The binder covered a surface of a DUF1330 domain-containing protein from Verrucomicrobiaceae where helices and strands presented aromatic and aliphatic side chains alongside several charged ones. The starting design, a 75-residue helical minibinder, met this surface mainly through its second helix. All structures and outcomes described here were computed, and they remain plausible predictions that no experiment has checked.

Target sequence: MSLTAGDTSEKEASTKALKTESAAEQPEQKVQAKKPAYVIFTREKTLDQAELETYWKMVGASLEGHPMKVLSGYGPHEVLEGDKTEGVVIAEFPSMEAAKAWYDSPAYRAAREHRFKGAVYRGILVEATPAPQ

Starting binder and initial lead: QKNFELFANYENFKEMMYMYVFIFKQQAAEEDGDEDVVELIDEFEYLLDNADDEEDYYRAEYYFQKLMEIFLLKQ

Folding the sequences together gives this model.
């Protein structure tokens, strides 16, 4: 009694059509548009304002050649739950790969040393959830 | 004129404005920006770098508002 074919729709397609899901899906995996990624920084505590200002003056140059879109940059905020934060930056990159390329770039690595001296941050990189069309 | 409490919150004013310097420079470069617009961005950044008193911050807000009007970031 095989009334449980619901969870095997891909398997039934592969067994009845002489298909191999790999043959139909591999090209799309290689050329499909990558999902955006978000970089989220929260500044928990300022330690040295001058170091932070040095960081800010350097971060712009670090973004040359890196496609960042700022979604929110220290905009007005309200903490709904949990500990206070001094401010939030949310930025978008076209992919996890693009965000990591920036974060690990020589220019940003130099800039972020000043951020480390200037403040305590939490930094998170997260991939966007796919949206159905 | 009110102090910067109405703008956002004071500890983030300078950081937020530097984020916008970056945004404006990026957009100007993408659009082959008008020389006058590029100069306005440079003046805004100079004011931020040298801001010392309330009048300087008030003037920086004025430049920010003019640049926002030029670039209209919403669709």
């Amino acid at each position: 009694m095989s009334l449980t074919a619901g969870d095997t729709s891909e398997k039934e397609a592969s067994t009845k059509a002489l298909k191999t899901e790999s043959a139909a899906e591999q090209p799309e995996q290689k050329v499909q548009a990558k999902k955006p990624a978000y970089v989220i920084f929260t500044r928990e505590k300022t330690l040295d304002q001058a170091e932070l200002e040095t960081y800010w003056k350097m971060v712009g140059a670090s973004l040359e050649g890196h496609p960042m879109k700022v979604l929110s940059g220290y905009g007005p905020h309200e903490v709904l739950e949990g500990d206070k934060t001094e401010g939030v930056v949310i930025a978008e990159f076209p992919s996890m790969e693009a965000a990591k390329a920036w974060y690990d770039s020589p220019a940003y690595r130099a800039a972020r040393e000043h951020r480390f001296k200037g403040a305590v941050y939490r930094g998170i990189l997260v991939e966007a959830t796919p949206a159905p069309q | 004129q009110k102090n910067f409490e109405l703008f956002a919150n004071y500890e983030n004013f300078k950081e937020m404005m530097y984020m916008y310097v970056f945004i404006f420079k990026q957009q100007a470069a993408e659009e082959d920006g008008d020389e006058d617009v590029v100069e306005l961005i440079d003046e805004f950044e100079y004011l931020l770098d040298n801001a010392d008193d309330e009048e300087d911050y008030y003037r920086a807000e004025y430049y920010f508002q003019k640049l926002m009007e030029i670039f209209l970031l919403k669709q």

## Trial 1: Position 15

The first replacement was glutamate 15 to arginine, in helix 2. The glutamate had formed a salt bridge with target Arg43 and rested against target Trp56 and Tyr74. The variant ranked lower than the starting design and was dropped. It could not be placed reliably on the target, perhaps because a long, positive side chain fitted poorly beside Arg43.

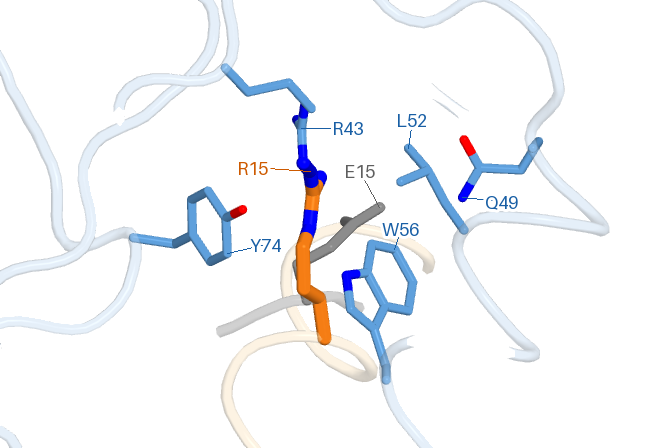
Glutamate 15 to arginine, with the old side chain gray, the new one orange, and target residues including Arg43, Trp56 and Tyr74 blue. Here and below, any dashes link polar atoms that lie close in one sampled model; the text goes by what most predictions agree on, which may be fewer bonds.

## Trial 2: Positions 19, 22 and 23

This trial changed methionine 19 to phenylalanine, phenylalanine 22 to valine and isoleucine 23 to arginine, all in helix 2. On the target, the methionine had grazed Val70, Gly73, Tyr74 and Val89, the phenylalanine had touched Leu63, and the isoleucine Val70. The set was predicted to be deleterious and was discarded. No dependable binding arrangement emerged. A charge beside nonpolar Val70 may have contributed, but the effects could not be separated.

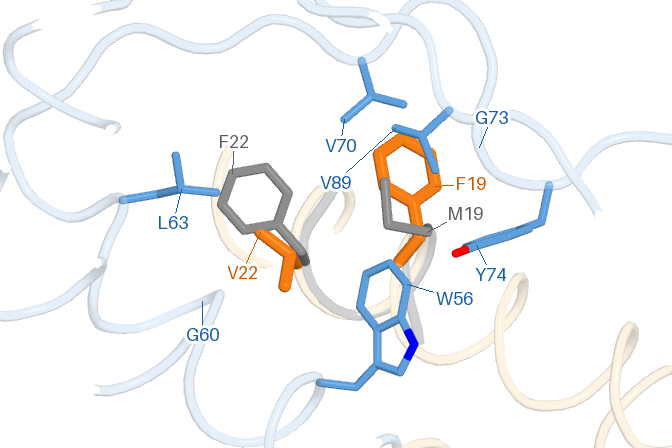
Methionine 19 to phenylalanine and phenylalanine 22 to valine, overlaid on the earlier pose, near target Leu63, Val70 and Tyr74.

## Trial 3: Positions 10 and 22

Tyrosine 10 to leucine, at a helix 2 site without stable target contact, accompanied phenylalanine 22 to isoleucine, next to target Leu63. The pair ranked far higher and became the current lead. The binder shifted: its Ile22 reached target Leu63 and Val70, its Met19 settled on target Tyr74, and its Leu10 brushed target Pro76. Hydrogen bonds joined binder Gln26 to the target His66 backbone, and the binder Asp49 backbone to target Lys57. The smaller isoleucine may have seated the helix better, although neither replacement was tested alone.

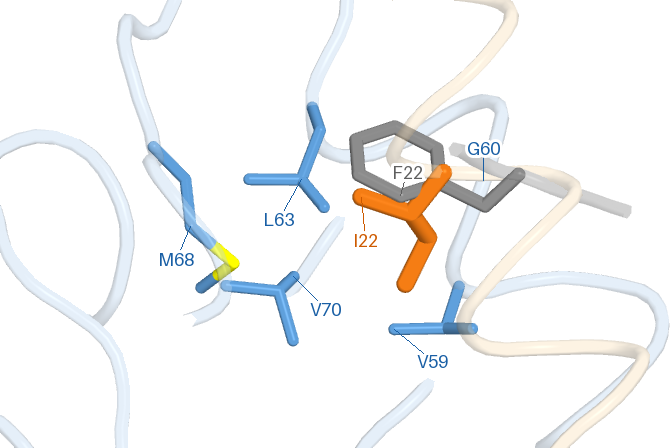
Phenylalanine 22 to isoleucine, with target Leu63, Met68 and Val70.

## Trial 4: Position 65

Glutamine 65 to glutamate altered a helix 4 residue that had no lasting contact with the target. It was predicted to be neutral and was not kept. The glutamate also stayed off the interface, which probably explained the result.

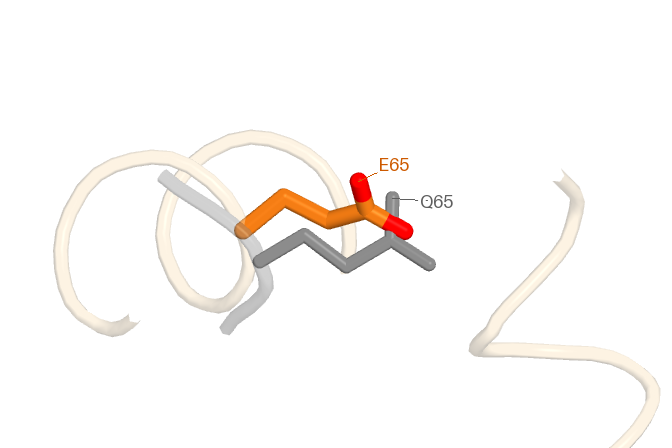
Glutamine 65 to glutamate, with no target residue near enough to show.

## Trial 5: Positions 15, 16 and 26

Helix 2 received glutamate 15 to leucine, methionine 16 to isoleucine and glutamine 26 to isoleucine. The old residues had, respectively, paired with target Arg43, covered target Tyr74 and Gly75, and bonded to the target His66 backbone. The variant ranked far below the current lead. Nonpolar contacts replaced both polar links, with binder Leu15 on target Gln49, Leu52 and Tyr74, and binder Ile26 on target Leu63. Binder Asn12 and Met19 left Tyr74, and Asn12 lost its bond to the target Glu86 backbone, suggesting a disturbance along the helix.

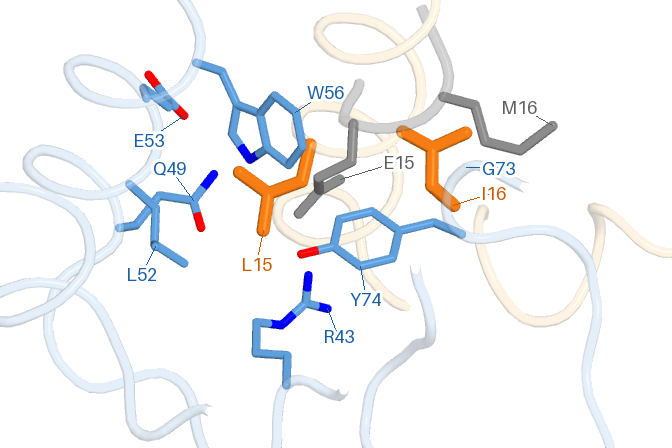
Glutamate 15 to leucine and methionine 16 to isoleucine, near target Arg43, Leu52 and Tyr74.

## Trial 6: Position 12

Asparagine 12 to serine shortened a helix 2 residue that lay against target Tyr74 and hydrogen-bonded to target Arg43 and the Glu86 backbone. The replacement was predicted to be deleterious and was set aside. Serine kept none of these contacts, probably because its hydroxyl could not span partners that the longer amide had bridged.

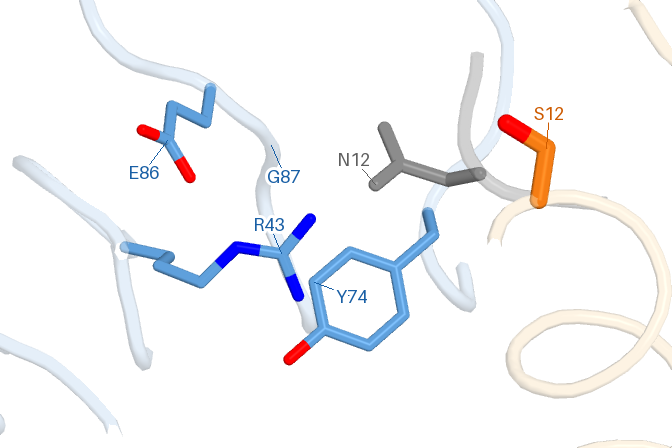
Asparagine 12 to serine, beside target Arg43, Tyr74 and Glu86.

## Trial 7: Position 49

In helix 3, aspartate 49 to phenylalanine replaced a residue that leaned on target Lys57 and bonded to it through the binder backbone. This design ranked higher and became the current lead. Both contacts persisted, binder Ile22 gained target Gly60, and binder Gln26 moved its hydrogen bond to the target Met68 backbone. Packing along the lysine's hydrocarbon stem seemed more useful here than an opposite charge.

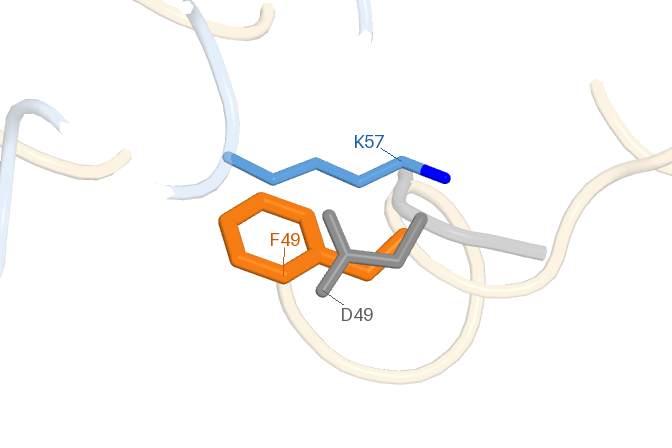
Aspartate 49 to phenylalanine, next to target Lys57.

## Trial 8: Positions 12, 16 and 18

Asparagine 12 to alanine was combined with methionine 16 to tyrosine and tyrosine 18 to methionine. On the target, the asparagine had bridged Arg43 and Glu86, the methionine had touched Tyr74, and the tyrosine had covered Trp56 and Lys57. The combination ranked lower and was dropped. In a shifted pose, binder Tyr16 met target Tyr74 and Gly75, but binder Ala12 was disengaged and binder Met18 only skimmed target Trp56. Losing the amide or the ring at position 18 could have been responsible.

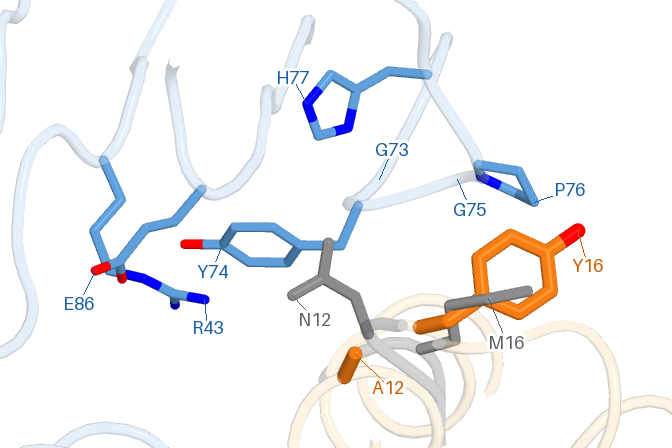
Methionine 16 to tyrosine and asparagine 12 to alanine, with target Arg43, Tyr74 and Glu86.

## Trial 9: Position 16

Methionine 16 to aspartate changed a side chain lying against target Tyr74. It was predicted to be strongly deleterious, and the current lead stood. The binder's placement became uncertain, possibly because a short carboxylate was costly to shield from water beside an aromatic ring.

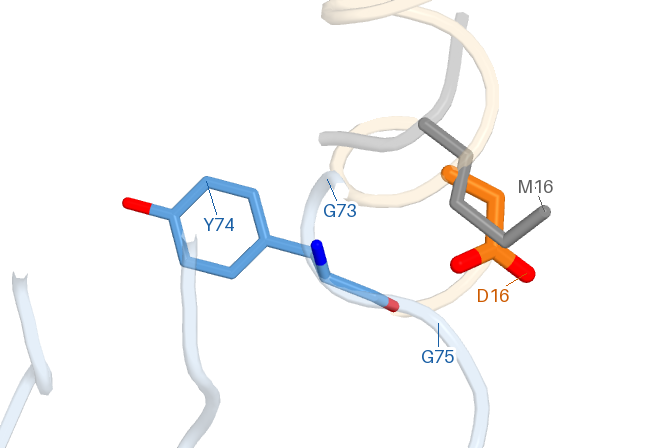
Methionine 16 to aspartate, near target Gly73, Tyr74 and Gly75.

## Trial 10: Positions 11 and 57

The replacements were glutamate 11 to serine in helix 2 and tyrosine 57 to arginine in helix 4. The glutamate had lacked a steady partner, and the tyrosine had only grazed target Glu53. The ranking was essentially unchanged, and neither was retained. Neither new side chain engaged the target, and gains and losses elsewhere may have balanced.

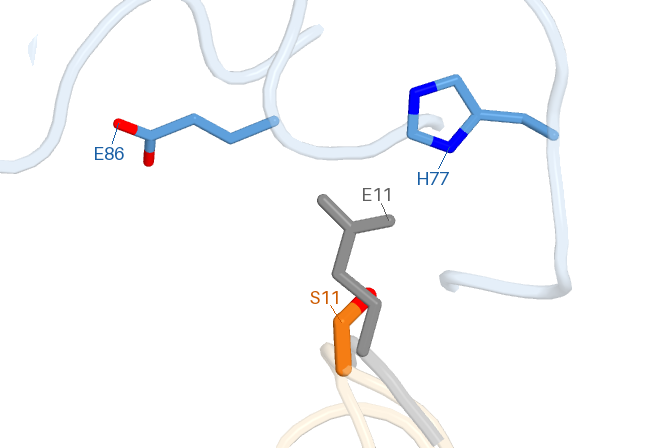
Glutamate 11 to serine, with target His77 and Glu86.

## Trial 11: Positions 11 and 16

Glutamate 11 to threonine, at the same unengaged site, came with methionine 16 to tryptophan, beside target Tyr74. The pair ranked lower and was discarded. Threonine found no partner, while tryptophan spread across target Tyr74, Gly75 and Pro76. Hydrogen bonds to target Met68 and Lys57 disappeared, so the large ring may have gained local contact at the expense of the wider fit.

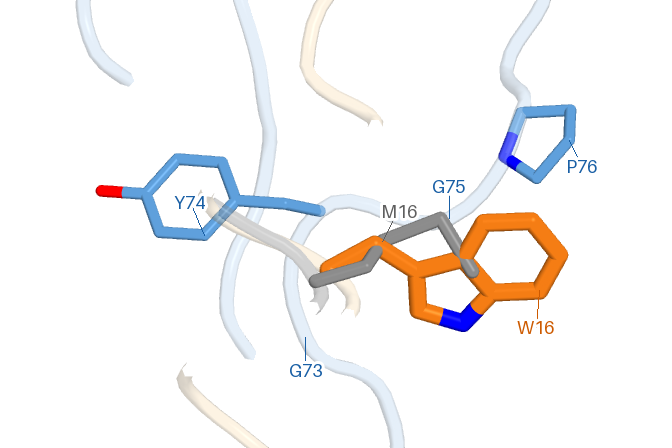
Methionine 16 to tryptophan, beside target Tyr74, Gly75 and Pro76.

## Trial 12: Position 15

Glutamate 15 to glycine removed the side chain that paired with target Arg43 and touched target Trp56 and Tyr74. The replacement was predicted to be beneficial and entered the current lead. Glycine scarcely met the two rings and binder Met16 left target Tyr74, but binder Tyr57 gained a hydrogen bond to target Glu53. Since arginine and leucine had both appeared here in poorer designs, relief from crowding may have outweighed the salt bridge.

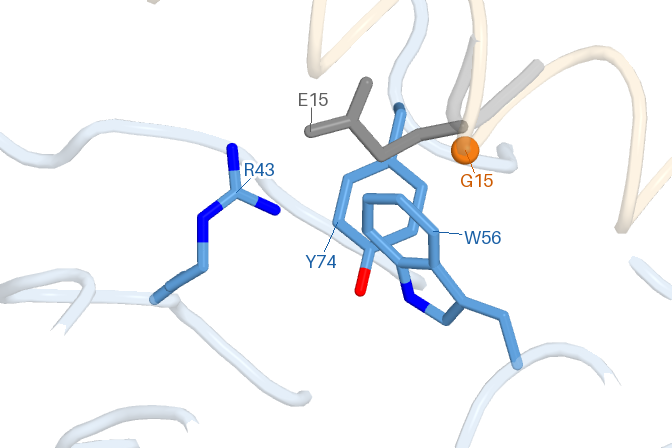
Glutamate 15 to glycine, near target Arg43, Trp56 and Tyr74.

## Trial 13: Position 23

Isoleucine 23 to valine trimmed a side chain resting on target Val70. The predicted effect was neutral, so the current lead stayed. Valine held the same contact, suggesting that the extra carbon was dispensable.

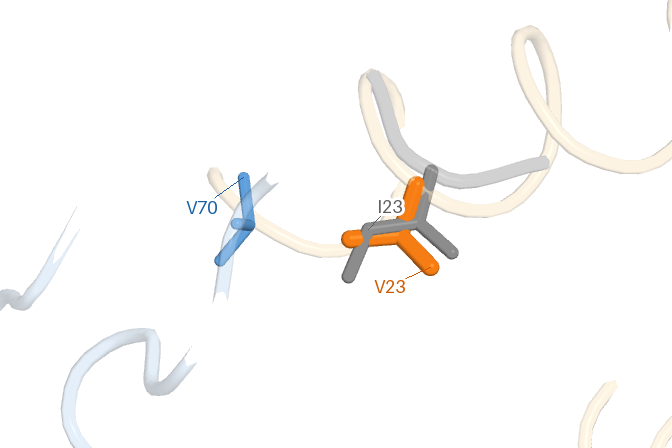
Isoleucine 23 to valine, with target Val70.

## Trial 14: Position 12

Asparagine 12 to proline replaced the amide linking target Arg43 and Glu86. The variant ranked far lower and was rejected. Proline only brushed Arg43, and hydrogen bonds to target Glu53 and Lys57 were also lost. Its inability to reproduce the amide's bonds was a likely cause, perhaps compounded by strain in the helix.

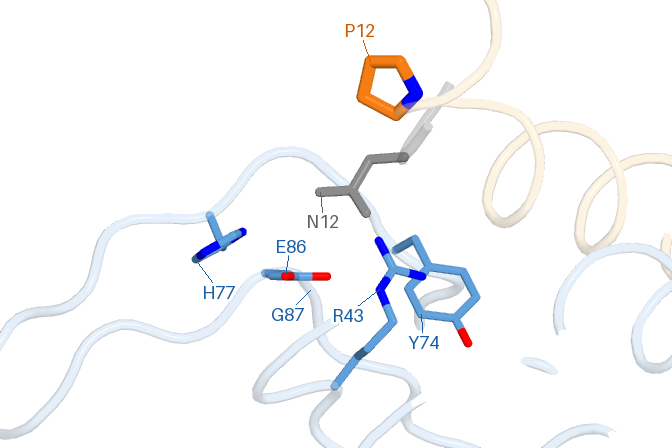
Asparagine 12 to proline, beside target Arg43, Tyr74 and Glu86.

## Trial 15: Positions 23, 26 and 49

This trial joined isoleucine 23 to valine, glutamine 26 to asparagine and phenylalanine 49 to leucine. The old residues had contacted target Val70, the Met68 backbone and Lys57, respectively. The design ranked higher and became the current lead. Each smaller residue kept its partner. Target Lys57 now bonded to the backbone of binder loop residue Ala51 instead of position 49, while binder Ile22 and Tyr57 added packing against target Val70 and Glu53, respectively. The reduced bulk may have allowed a closer fit.

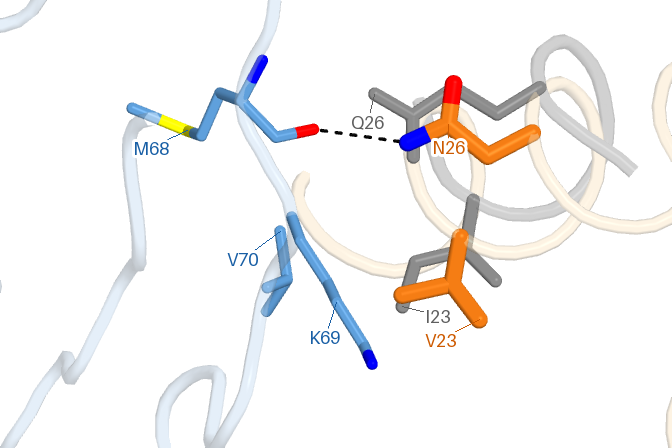
Glutamine 26 to asparagine and isoleucine 23 to valine, with target Met68, Lys69 and Val70.

## Trial 16: Position 49

Leucine 49 to phenylalanine restored the ring beside target Lys57. This reversal was predicted to be deleterious, so leucine stayed. The lysine's hydrogen bond returned from binder Ala51 to position 49, and the added packing on target Val70 and Glu53 vanished. Leucine therefore appeared to have contributed to the preceding gain.

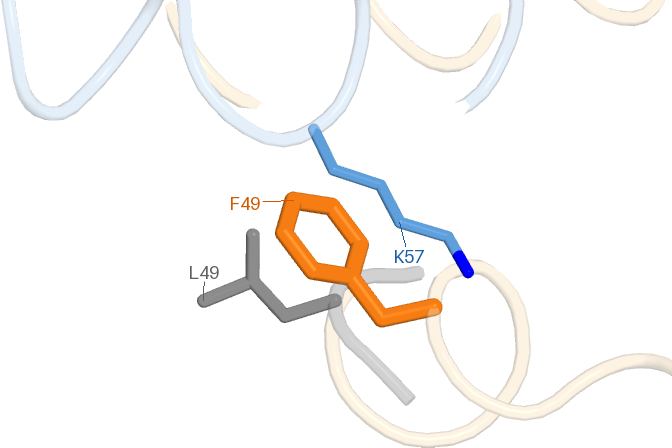
Leucine 49 to phenylalanine, next to target Lys57.

## Trial 17: Positions 5, 11 and 15

Glutamate 5 to lysine, off the interface in helix 1, accompanied glutamate 11 to aspartate and glycine 15 to glutamate. Binder Glu11 had by now settled against target Gln49, and the glycine had lightly touched target Trp56 and Tyr74. The set ranked far lower and was dropped. The salt bridge to target Arg43 returned, but binder Asp11 missed Gln49 and binder Ala51 lost its bond to target Lys57. This was consistent with crowding at position 15, though the other replacements may have contributed.

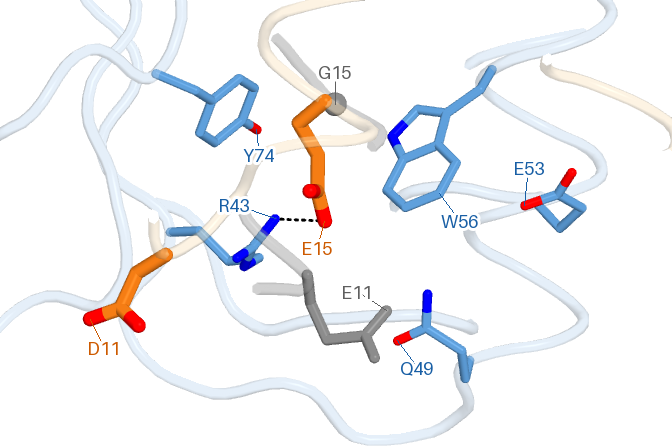
Glycine 15 to glutamate and glutamate 11 to aspartate, near target Arg43, Gln49, Trp56 and Tyr74.

## Trial 18: Position 48

Leucine 48 to valine altered a helix 3 residue in marginal contact with target Lys57. It was predicted to be strongly deleterious and was not kept. Valine made no stable target contact, and binder Ala51 and Tyr57 lost their bonds to target Lys57 and Glu53. The leucine's own contact hardly explained so large an effect. It may have positioned its neighbours, and valine generally suits helices less well.

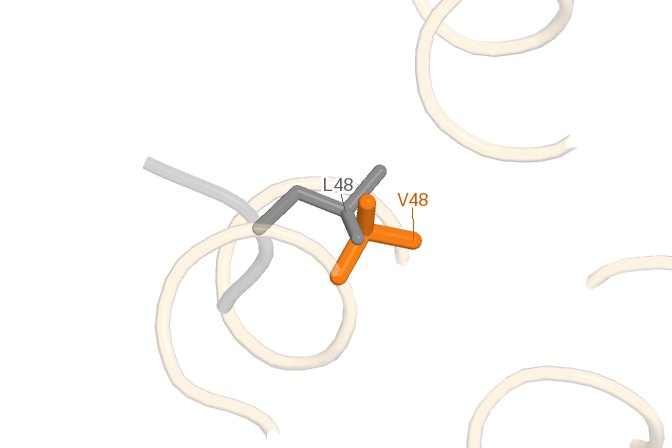
Leucine 48 to valine, with no target residue within drawing range.

## Trial 19: Positions 19 and 49

Methionine 19 to valine, facing target Val70, Gly73 and Tyr74, was paired with leucine 49 to phenylalanine, facing target Lys57. The variant ranked far below the current lead. Valine kept the same partners, but binder Glu11 left target Gln49, and the losses at binder Ile22 and Ala51 from trial 16 recurred. Phenylalanine alone had cost less, suggesting that the short, branched valine added a penalty.

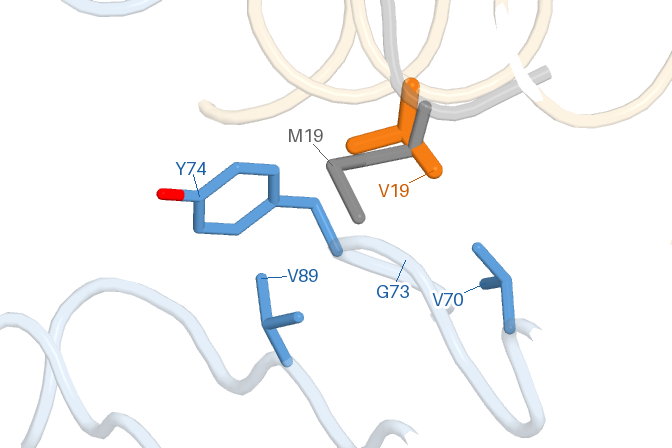
Methionine 19 to valine, with target Val70, Gly73, Tyr74 and Val89.

## The resulting design and the target's preferences

The design from trial 15 was the best overall, ranking far above the start with a confidently predicted interface.

Final sequence: QKNFELFANLENFKGMMYMYVIVFKNQAAEEDGDEDVVELIDEFEYLLLNADDEEDYYRAEYYFQKLMEIFLLKQ

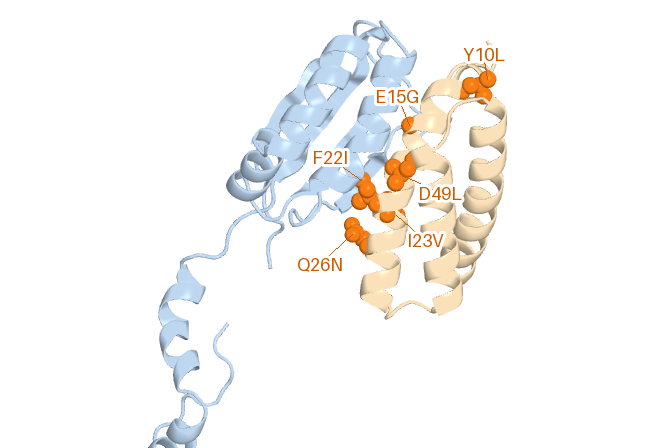
The final complex, with the target pale blue, the binder pale orange and side chains that differ from the start as orange spheres.

The predictions favored a closely fitted second helix with hydrogen bonds near both ends: binder Asn12 to target Arg43 and the Glu86 backbone, and an amide at binder position 26 to the target Met68 backbone. Between them, binder Tyr18 covered target Trp56 and Lys57, while medium-sized nonpolar residues (Met19, Ile22 and valine or isoleucine at 23) covered target Leu63, Val70 and Tyr74. Binder Lys14 and Tyr57 supplied polar partners for target Glu53. Glycine was preferred at binder position 15, even at the cost of a salt bridge, and leucines at 48 and 49 appeared to support the backbone bond from binder Ala51 to target Lys57.

The predictions disfavored removing the binder's amide at 12, placing a large side chain at 15, introducing aspartate at 16 or shortening Leu48. Aromatic rings at 16 and alternatives to Met19 also ranked lower, although these were tested only alongside other replacements.